Biochemist: The target is 7,8-dihydroneopterin aldolase from Actinomycetota, with this sequence: MTIELKSLVLFGHHGYLEEERRLGQRFLVDLWVDVDDDATSSDDIDETVDYRHLAGLVREVFAGPERLLLEGLAGEVVDRILERFAAVERVRVRVRKPDVVLDPPVEHAAVIVERARTA

The starting minibinder is: RREELFRRAFEDFFLAPDAERERKAEAFLRGYERSSDGSVPFTFQGVPLSFSARDAAHFSWVVRKNLRRIRRAAQ

Computed backbone of the complex, before any changes:
């Protein structure tokens, strides 16, 4: 089973540019979390992977220390999800800067990180 | 402090519903186009605040991008 969160909205002061750290910007987080099928057979909220807890974890990472690079944020998200939720087999995260200004123009800049639990 | 209030105002723009963000973006651009020194005054929670010329120049691009995105989604 895959749990998806799409376009989770965060505000933060992460970025390589000084104005990004000074002013802040919106980030959009897309998350795909593959969960062990045996774990999905339980109707016990305490024993399942809850998308509300996944969202909270992402929020905690973005509220943490300011990062220069998106891959640092994305890497921490995947590592913490794997650490906190034993039933998770694989995590893919995309962190988007929808308000980035580049020439030529882009819709967003993004980093995608994917990790699987080691066997 | 005014700096903290400015940061809250800036964050609120990004987290606002599309209709509210569109209205705020349009108001910003009107002020920016009329500005003689590049700064843009505004009011947040009854407090007068201002974008410096440098921050207004950067934000003008962000605002135009947001308007384009909001208007396209409404079509």
């Amino acid at each position: 089973m895959t749990i998806e969160l799409k376009s989770l909205v965060l505000f933060g002061h992460h970025g390589y540019l000084e104005e990004e750290r000074r002013l802040g910007q919106r980030f959009l987080v897309d998350l795909w979390v593959d969960v062990d099928d045996d774990a999905t057979s339980s109707d016990d909220i305490d024993e399942t992977v809850d998308y509300r807890h996944l969202a909270g974890l992402v929020r905690e990472v973005f509220a943490g220390p300011e990062r220069l690079l998106l891959e640092g944020l994305a890497g921490e998200v995947v590592d913490r999800i794997l650490e906190r939720f034993a039933a998770v087999e694989r995590v893919r995260v995309r962190v988007r800067k929808p308000d980035v200004v580049l020439d030529p123009p882009v819709e967003h800049a993004a980093v995608i990180v994917e990790r699987a639990r080691t066997a | 402090r005014r700096e903290e209030l400015f940061r809250r105002a800036f964050e609120d723009f990004f987290l606002a519903p599309d209709a509210e963000r569109e209205r705020k973006a349009e108001a910003f651009l009107r002020g920016y186009e009329r500005s003689s020194d590049g700064s843009v005054p505004f009011t947040f929670q009854g407090v007068p605040l201002s974008f410096s010329a440098r921050d207004a120049a950067h934000f003008s691009w962000v605002v135009r991008k947001n308007l384009r995105r909001i208007r396209r989604a409404a079509q």

Structural biologist: Every structure and binding outcome we discuss is a computational prediction, not a measurement.

Biochemist: What does W61L do, in the binder's third helix?

Structural biologist: Predicted binding is essentially unchanged. Tryptophan rests against target V101 and leucine does the same, so a large ring seems unnecessary for that contact. Binder R7 also picks up target H13, but the starting design remains the parent.

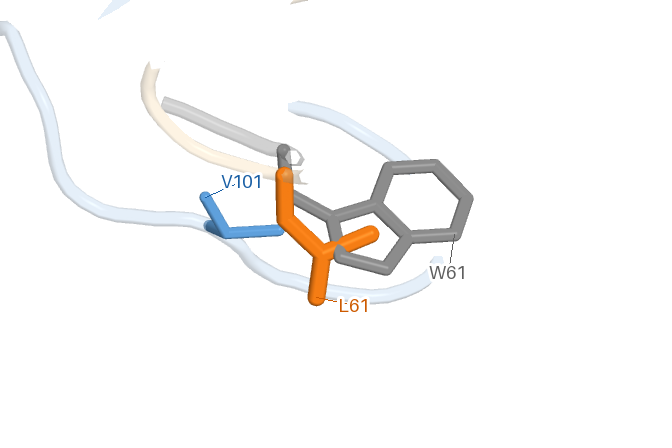
W61L beside target V101, with the old side chain gray, the new one orange and target residues blue. Each close-up shows one of several predicted models, with close polar atoms joined by dashes; some don't hold up in repeat predictions, and the text doesn't count them.

Biochemist: And R68T, further along that helix?

Structural biologist: The modelled interaction holds steady. Arginine forms a salt bridge with target E107, whereas threonine makes no lasting contact, which suggests this bridge is dispensable. The parent stays.

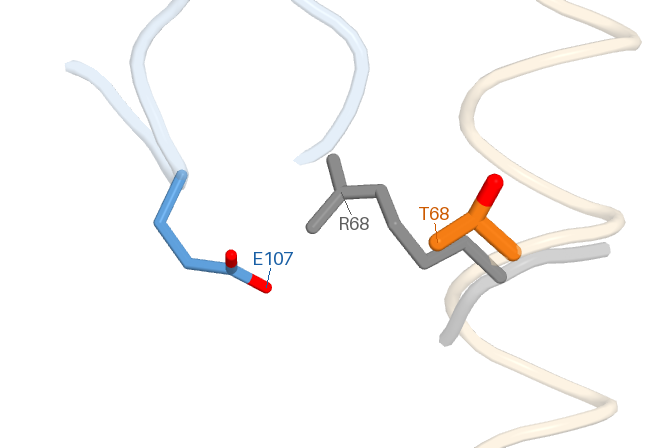
R68T with target E107.

Biochemist: How about H58V, also in helix 3?

Structural biologist: It is predicted to boost binding. Histidine lies against target E19, while valine meets target L23 instead. Pairing two nonpolar side chains plausibly helps, even though binder K65 and R69 each give up a contact with target E107. This candidate becomes the parent.

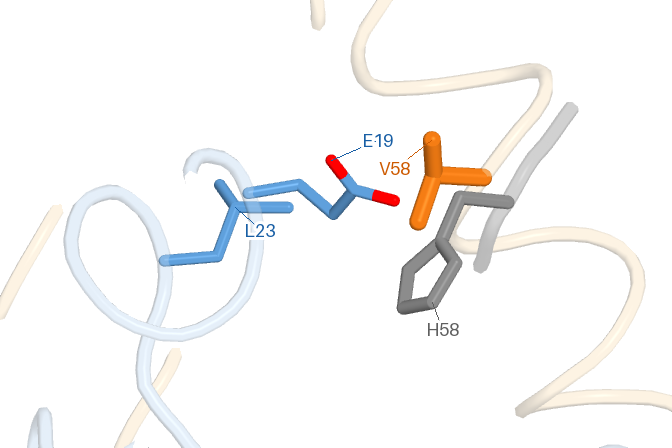
H58V with target E19 and L23.

Biochemist: What happens with F10M/L15W in helix 1?

Structural biologist: The modelled interaction gets stronger, and both substitutions carry forward. Methionine keeps phenylalanine's contact with target L23 but loses target F11. At position 15, leucine only grazes target V9, while tryptophan spreads across the target's V9, L10 and F11.

Elsewhere, binder F6 gains target L23 as binder D55 loses it, and binder R7 reaches target H13 and the backbone of target R21. Neither substitution can take the credit alone.

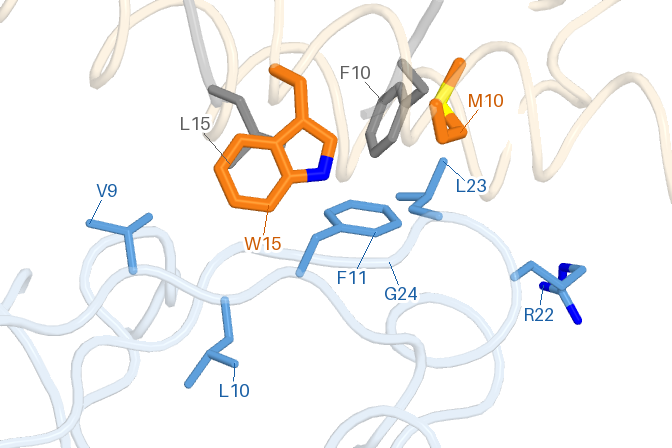
F10M/L15W with target V9, L10, F11 and L23.

Biochemist: What about D55P/F59A in helix 3?

Structural biologist: That pair is predicted to diminish binding sharply, so the parent stands. Binder D55 forms a salt bridge with target R22, and F59 leans on target L23; the candidate cannot be placed reliably at all. Proline may disrupt the helix and alanine removes nonpolar bulk, but their effects aren't separable.

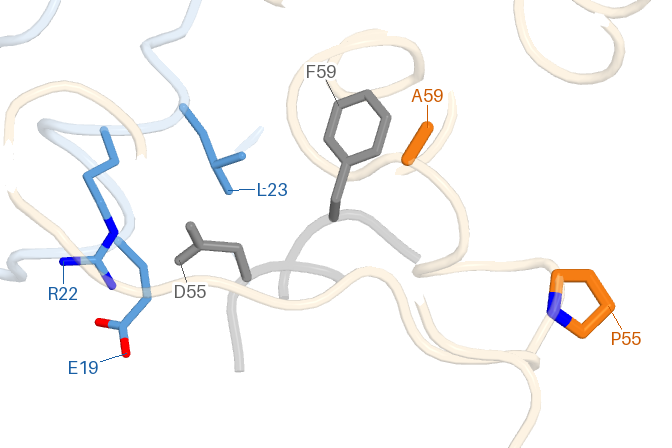
D55P/F59A laid onto the parent's pose, with target E19, R22 and L23.

Biochemist: How does R69M fare, near the end of that helix?

Structural biologist: The modelled interaction strengthens, making this the new parent. Arginine forms a salt bridge with target D99 and hydrogen bonds to the target backbone at P98 and E107, but it also sits near the positive target R26. Methionine merely brushes the target's R26, P98 and D99. Relief from charge repulsion may outweigh the lost bonds.

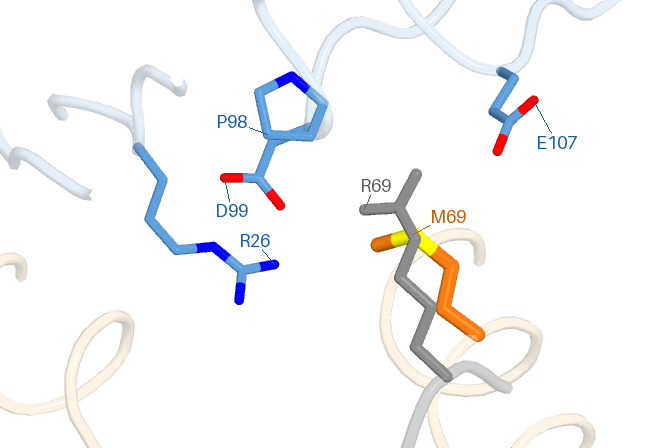
R69M with target R26, P98, D99 and E107.

Biochemist: And N66H, one turn back?

Structural biologist: Predicted binding drops steeply, and the parent keeps N66. Asparagine hydrogen-bonds to both R26 and D99 of the target, whereas histidine retains only D99. The compact amide probably fits between those partners better than a ring does.

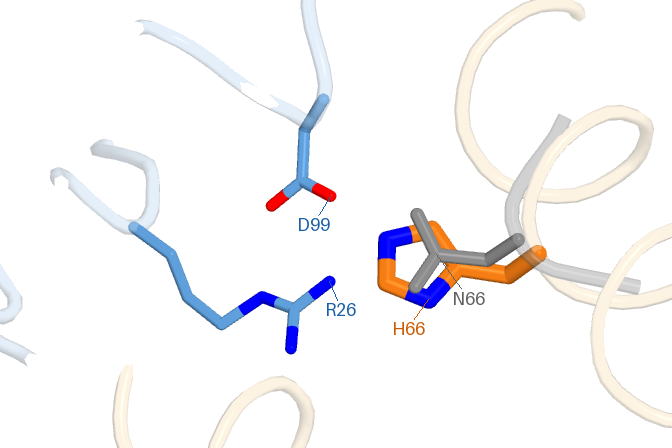
N66H with target R26 and D99.

Biochemist: What comes of M10R/R21H, in the binder's first two helices?

Structural biologist: The modelled interaction gets much weaker, with no dependable pose, and neither is kept. In the parent, M10 touches target L23 and binder R21 lies near target R26. A charge beside that leucine could be costly, though the histidine may contribute too.

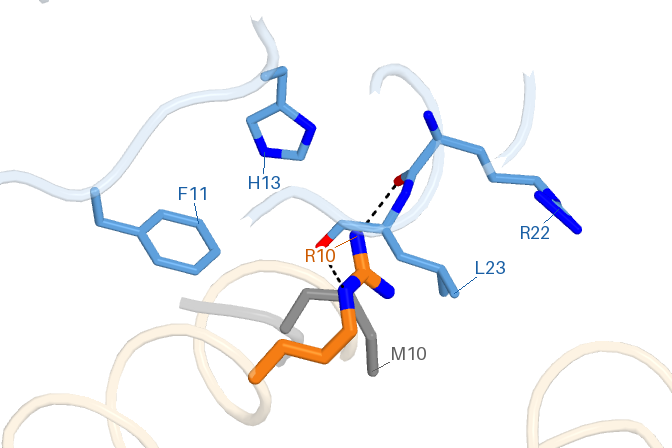
M10R with target F11, H13, R22 and L23.

Biochemist: Suppose the substitutions are M10D/K65Y?

Structural biologist: They are predicted to diminish binding greatly, so the parent is unchanged. Binder K65, in helix 3, hydrogen-bonds to the target backbone at P98, V100, V106 and E107. Tyrosine is unlikely to reproduce that, and aspartate puts a charge where methionine meets target L23. Either could explain why no convincing arrangement emerges.

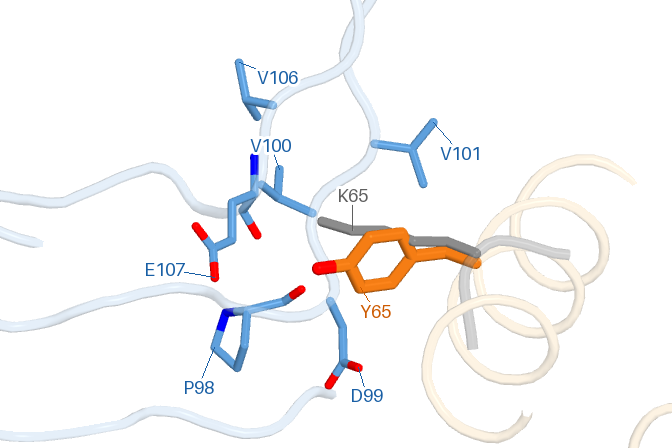
K65Y laid onto the parent's pose, with target P98 to V101, V106 and E107.

Biochemist: What does F14W/W15P do to helix 1?

Structural biologist: Modelled binding becomes far weaker, and the pair is dropped. Binder F14 nestles among target F11, Q25, R26 and D99, while W15 covers the target strand from V9 to F11. The candidate's placement is uncertain, but a larger ring might crowd the first site, and proline might distort the helix.

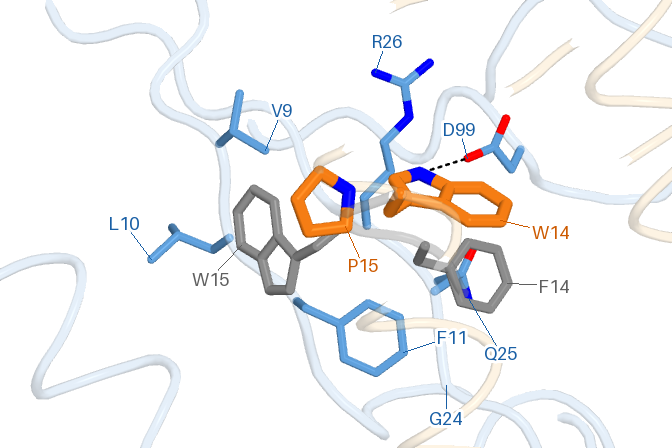
F14W/W15P with target V9 to F11, G24 to R26, and D99.

Biochemist: And V62I, in helix 3?

Structural biologist: It is predicted to diminish binding, so valine stays. Valine only skims target D99 and V101; isoleucine does likewise and also brushes target L23, while binder R7 gains a bond to the backbone of target R21. These contacts don't explain the decline.

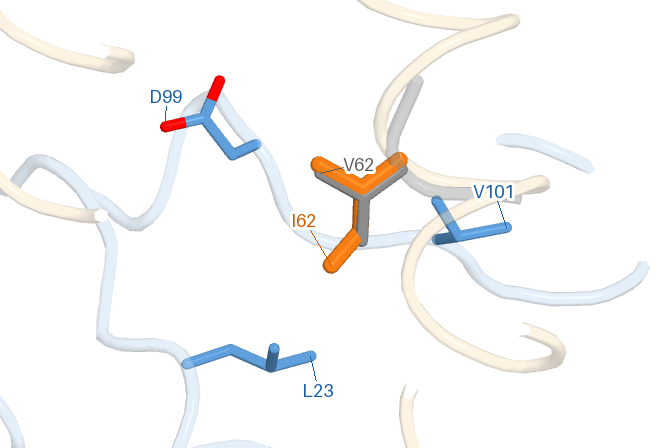
V62I with target L23, D99 and V101.

Biochemist: What about K65V on its own?

Structural biologist: The modelled interaction weakens greatly, and lysine is retained. Valine cannot make lysine's hydrogen bonds to the target backbone and has only glancing contact with target R26, P98 and D99. Binder F14 also loses target D99, and binder F59 loses target L23. I infer that lysine's amino group anchors the helix to the target loop and steadies the wider interface.

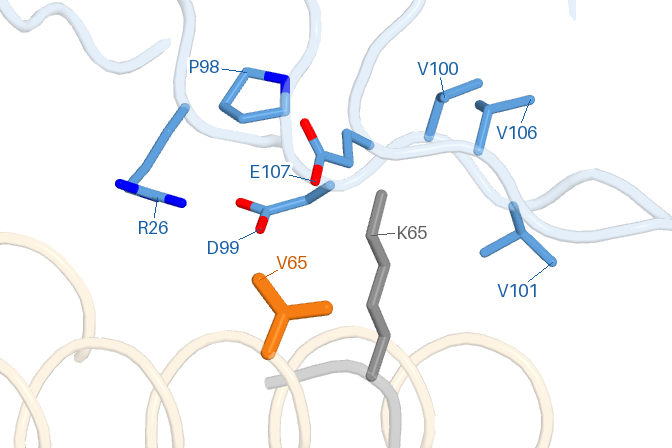
K65V with target R26, P98 to V101, V106 and E107.

Biochemist: How does F51M/R54I compare with the parent?

Structural biologist: Predicted binding is about level, and the parent stays. In the binder's second strand, methionine touches target L23 just as phenylalanine does. In helix 3, isoleucine still contacts target E19, giving up arginine's salt bridge to it but also removing a positive charge near target R22. Those effects may cancel.

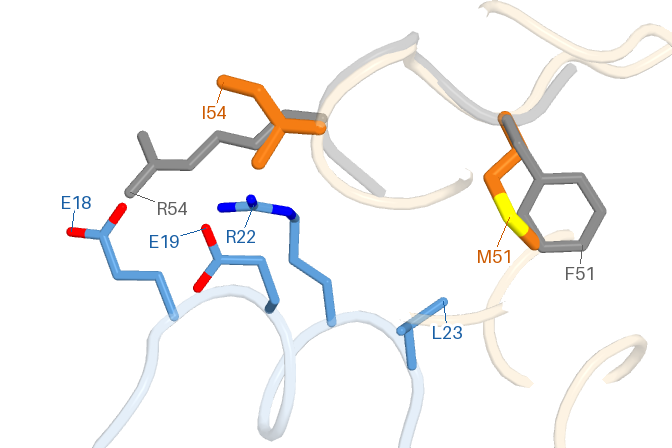
F51M/R54I with target E18, E19, R22 and L23.

Biochemist: What is the effect of M10Q alone?

Structural biologist: The modelled interaction gets weaker, so methionine remains. Glutamine still lies against target L23 and even adds a hydrogen bond to its backbone. That bond may not repay the cost of taking a polar amide out of water, so the position appears to prefer a nonpolar side chain.

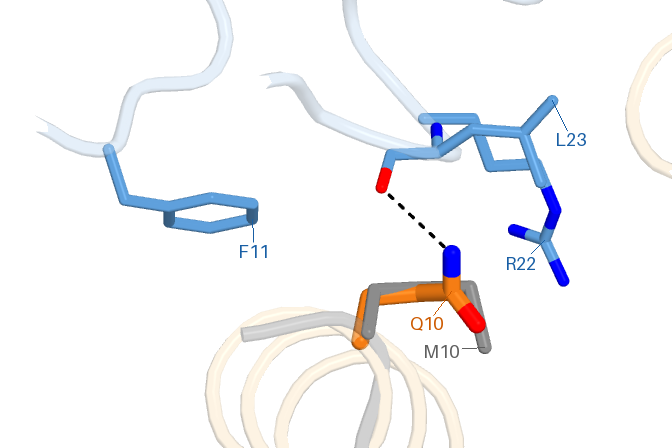
M10Q with target F11, R22 and L23.

Biochemist: And F6Y/R7S, earlier in helix 1?

Structural biologist: Together they are predicted to diminish binding and aren't carried forward. Phenylalanine sits against target L23, which tyrosine hardly reaches. Arginine rests on target H13 and forms a salt bridge with target E66, while serine offers only a hydrogen bond to H13. Either loss could matter.

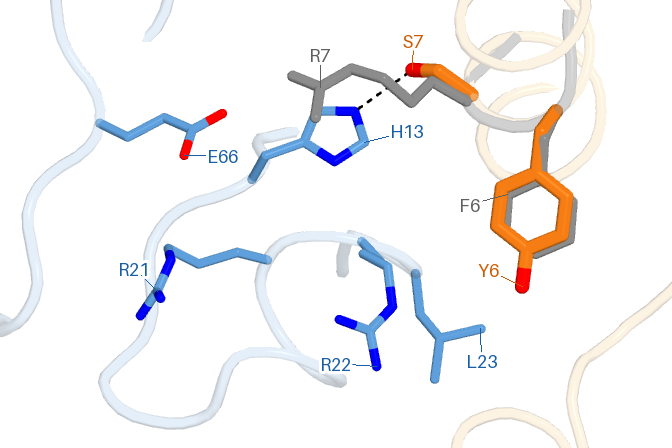
F6Y/R7S with target H13, R22, L23 and E66.

Biochemist: What if the binder carries R7Q/R21V?

Structural biologist: Modelled binding falls a long way, and the parent stands. Glutamine keeps target H13 but loses the bridge to target E66. Valine has no persistent target contact, and binder K65 slips off target V101. Removing the charge near target R26 might be expected to help, but any benefit is evidently outweighed.

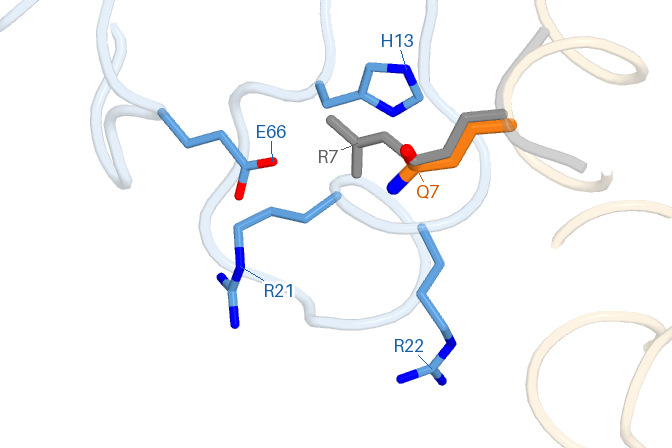
R7Q with target H13, R21, R22 and E66.

Biochemist: How about R21K/D55A in the binder?

Structural biologist: The modelled interaction is much weaker, so neither is adopted. Lysine, replacing the arginine near target R26, finds no stable partner, and alanine loses aspartate's salt bridge to target R22. The bridge from binder R54 to target E19 and the hydrogen bond from binder N66 to target R26 also go. Losing D55 is a plausible cause, but it isn't isolated.

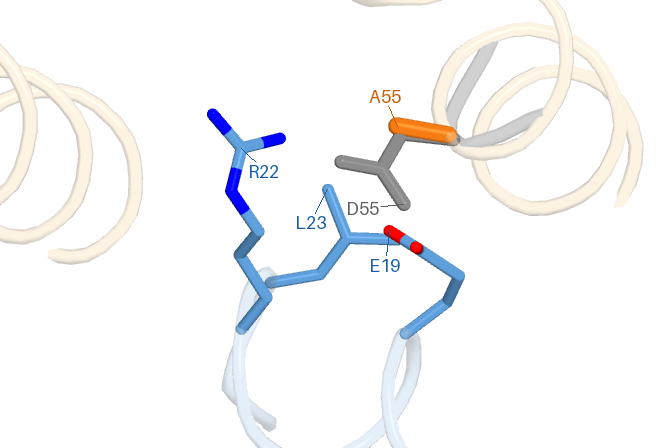
D55A with target E19, R22 and L23.

Biochemist: What do the predictions say about F14K/W61Y?

Structural biologist: It is predicted to diminish binding severely, leaving no trustworthy pose, and the parent is retained. Lysine replaces a ring lying against target F11 and R26, and that arginine could repel it. Tyrosine replaces the tryptophan on target V101. The earlier tolerance of W61L makes me suspect position 14, without settling it.

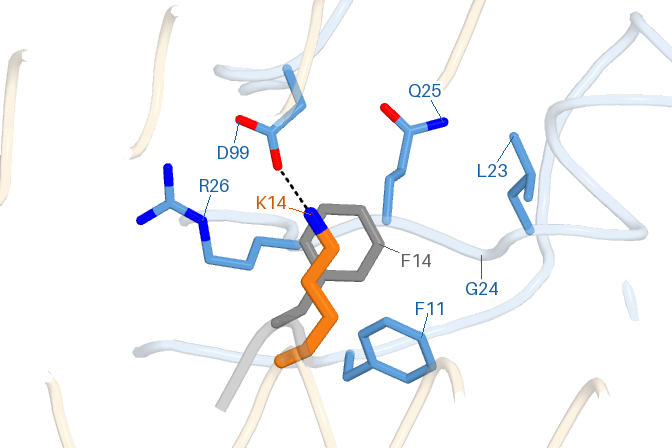
F14K with target F11, Q25, R26 and D99.

Biochemist: And W15L/W61L?

Structural biologist: This pair is predicted to boost binding and becomes the parent. Position 15 returns to leucine, keeping target F11 but releasing target V9 and L10, while L61 preserves the contact with target V101. Binder M10 gains target F11, binder F14 gains target G24, and binder R54 shifts from target E19 to R22.

Smaller side chains may let the helices settle differently. W61L alone was neutral in a different parent, so the credit remains uncertain, but tryptophan at 15 is evidently not required.

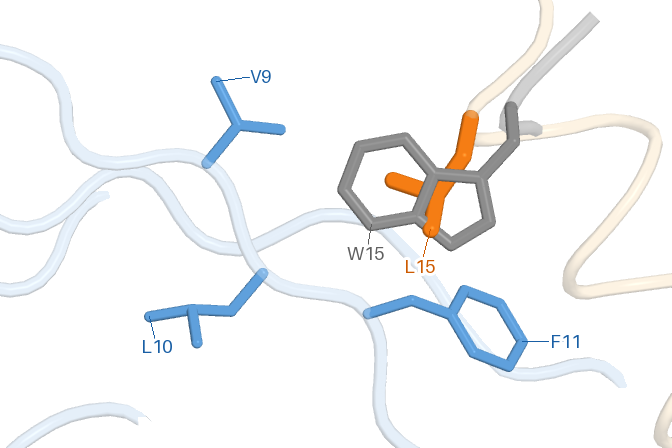
W15L with target V9, L10 and F11.

Biochemist: Which candidate ranks highest overall?

Structural biologist: That last one, which carries F10M/H58V/W61L/R69M relative to the start. Its predicted binding is far stronger, and its interface is modelled with confidence. Its sequence is: RREELFRRAMEDFFLAPDAERERKAEAFLRGYERSSDGSVPFTFQGVPLSFSARDAAVFSLVVRKNLRMIRRAAQ

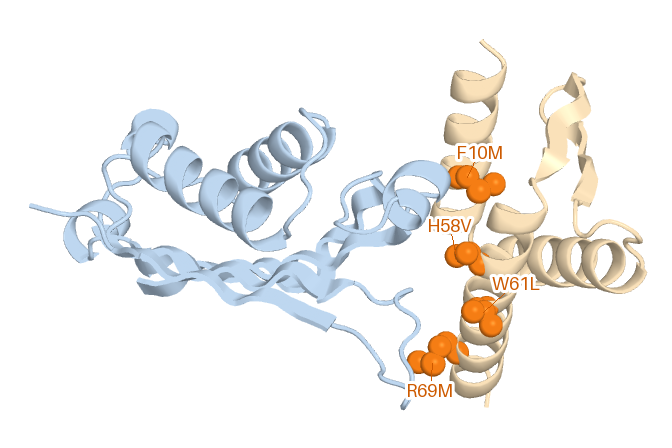
The final complex, with the target pale blue, the binder pale orange and side chains that differ from the start as orange spheres.

Biochemist: So what does this target want from a binder?

Structural biologist: The predictions favor nonpolar cover for target L23 and F11. Binder F6, M10, F51, V58 and F59 gather around the leucine, while M10, F14 and L15 meet the phenylalanine. Leucine suffices at binder position 15, and at 61 against target V101.

They also favor specific polar side chains: lysine at 65 to bond with the target's loop backbone, and asparagine at 66 beside target D99. Single substitutions support both. The salt bridges from binder D55 to target R22 and binder R7 to target E66 look worth keeping, as does the ring of F14, though that evidence comes from paired changes. At binder position 69, near target R26, neutral methionine is preferred to arginine.

Biochemist: And what should a design avoid?

Structural biologist: The predictions disfavor polar or charged side chains at binder position 10 and isoleucine in place of V62. Candidates that put proline in a contacting helix or replace binder R21 also fare badly, always alongside another substitution. Finally, avoid judging by bonds alone: the modelled interaction can weaken with an added hydrogen bond and strengthen without a salt bridge, depending on the surrounding chemistry.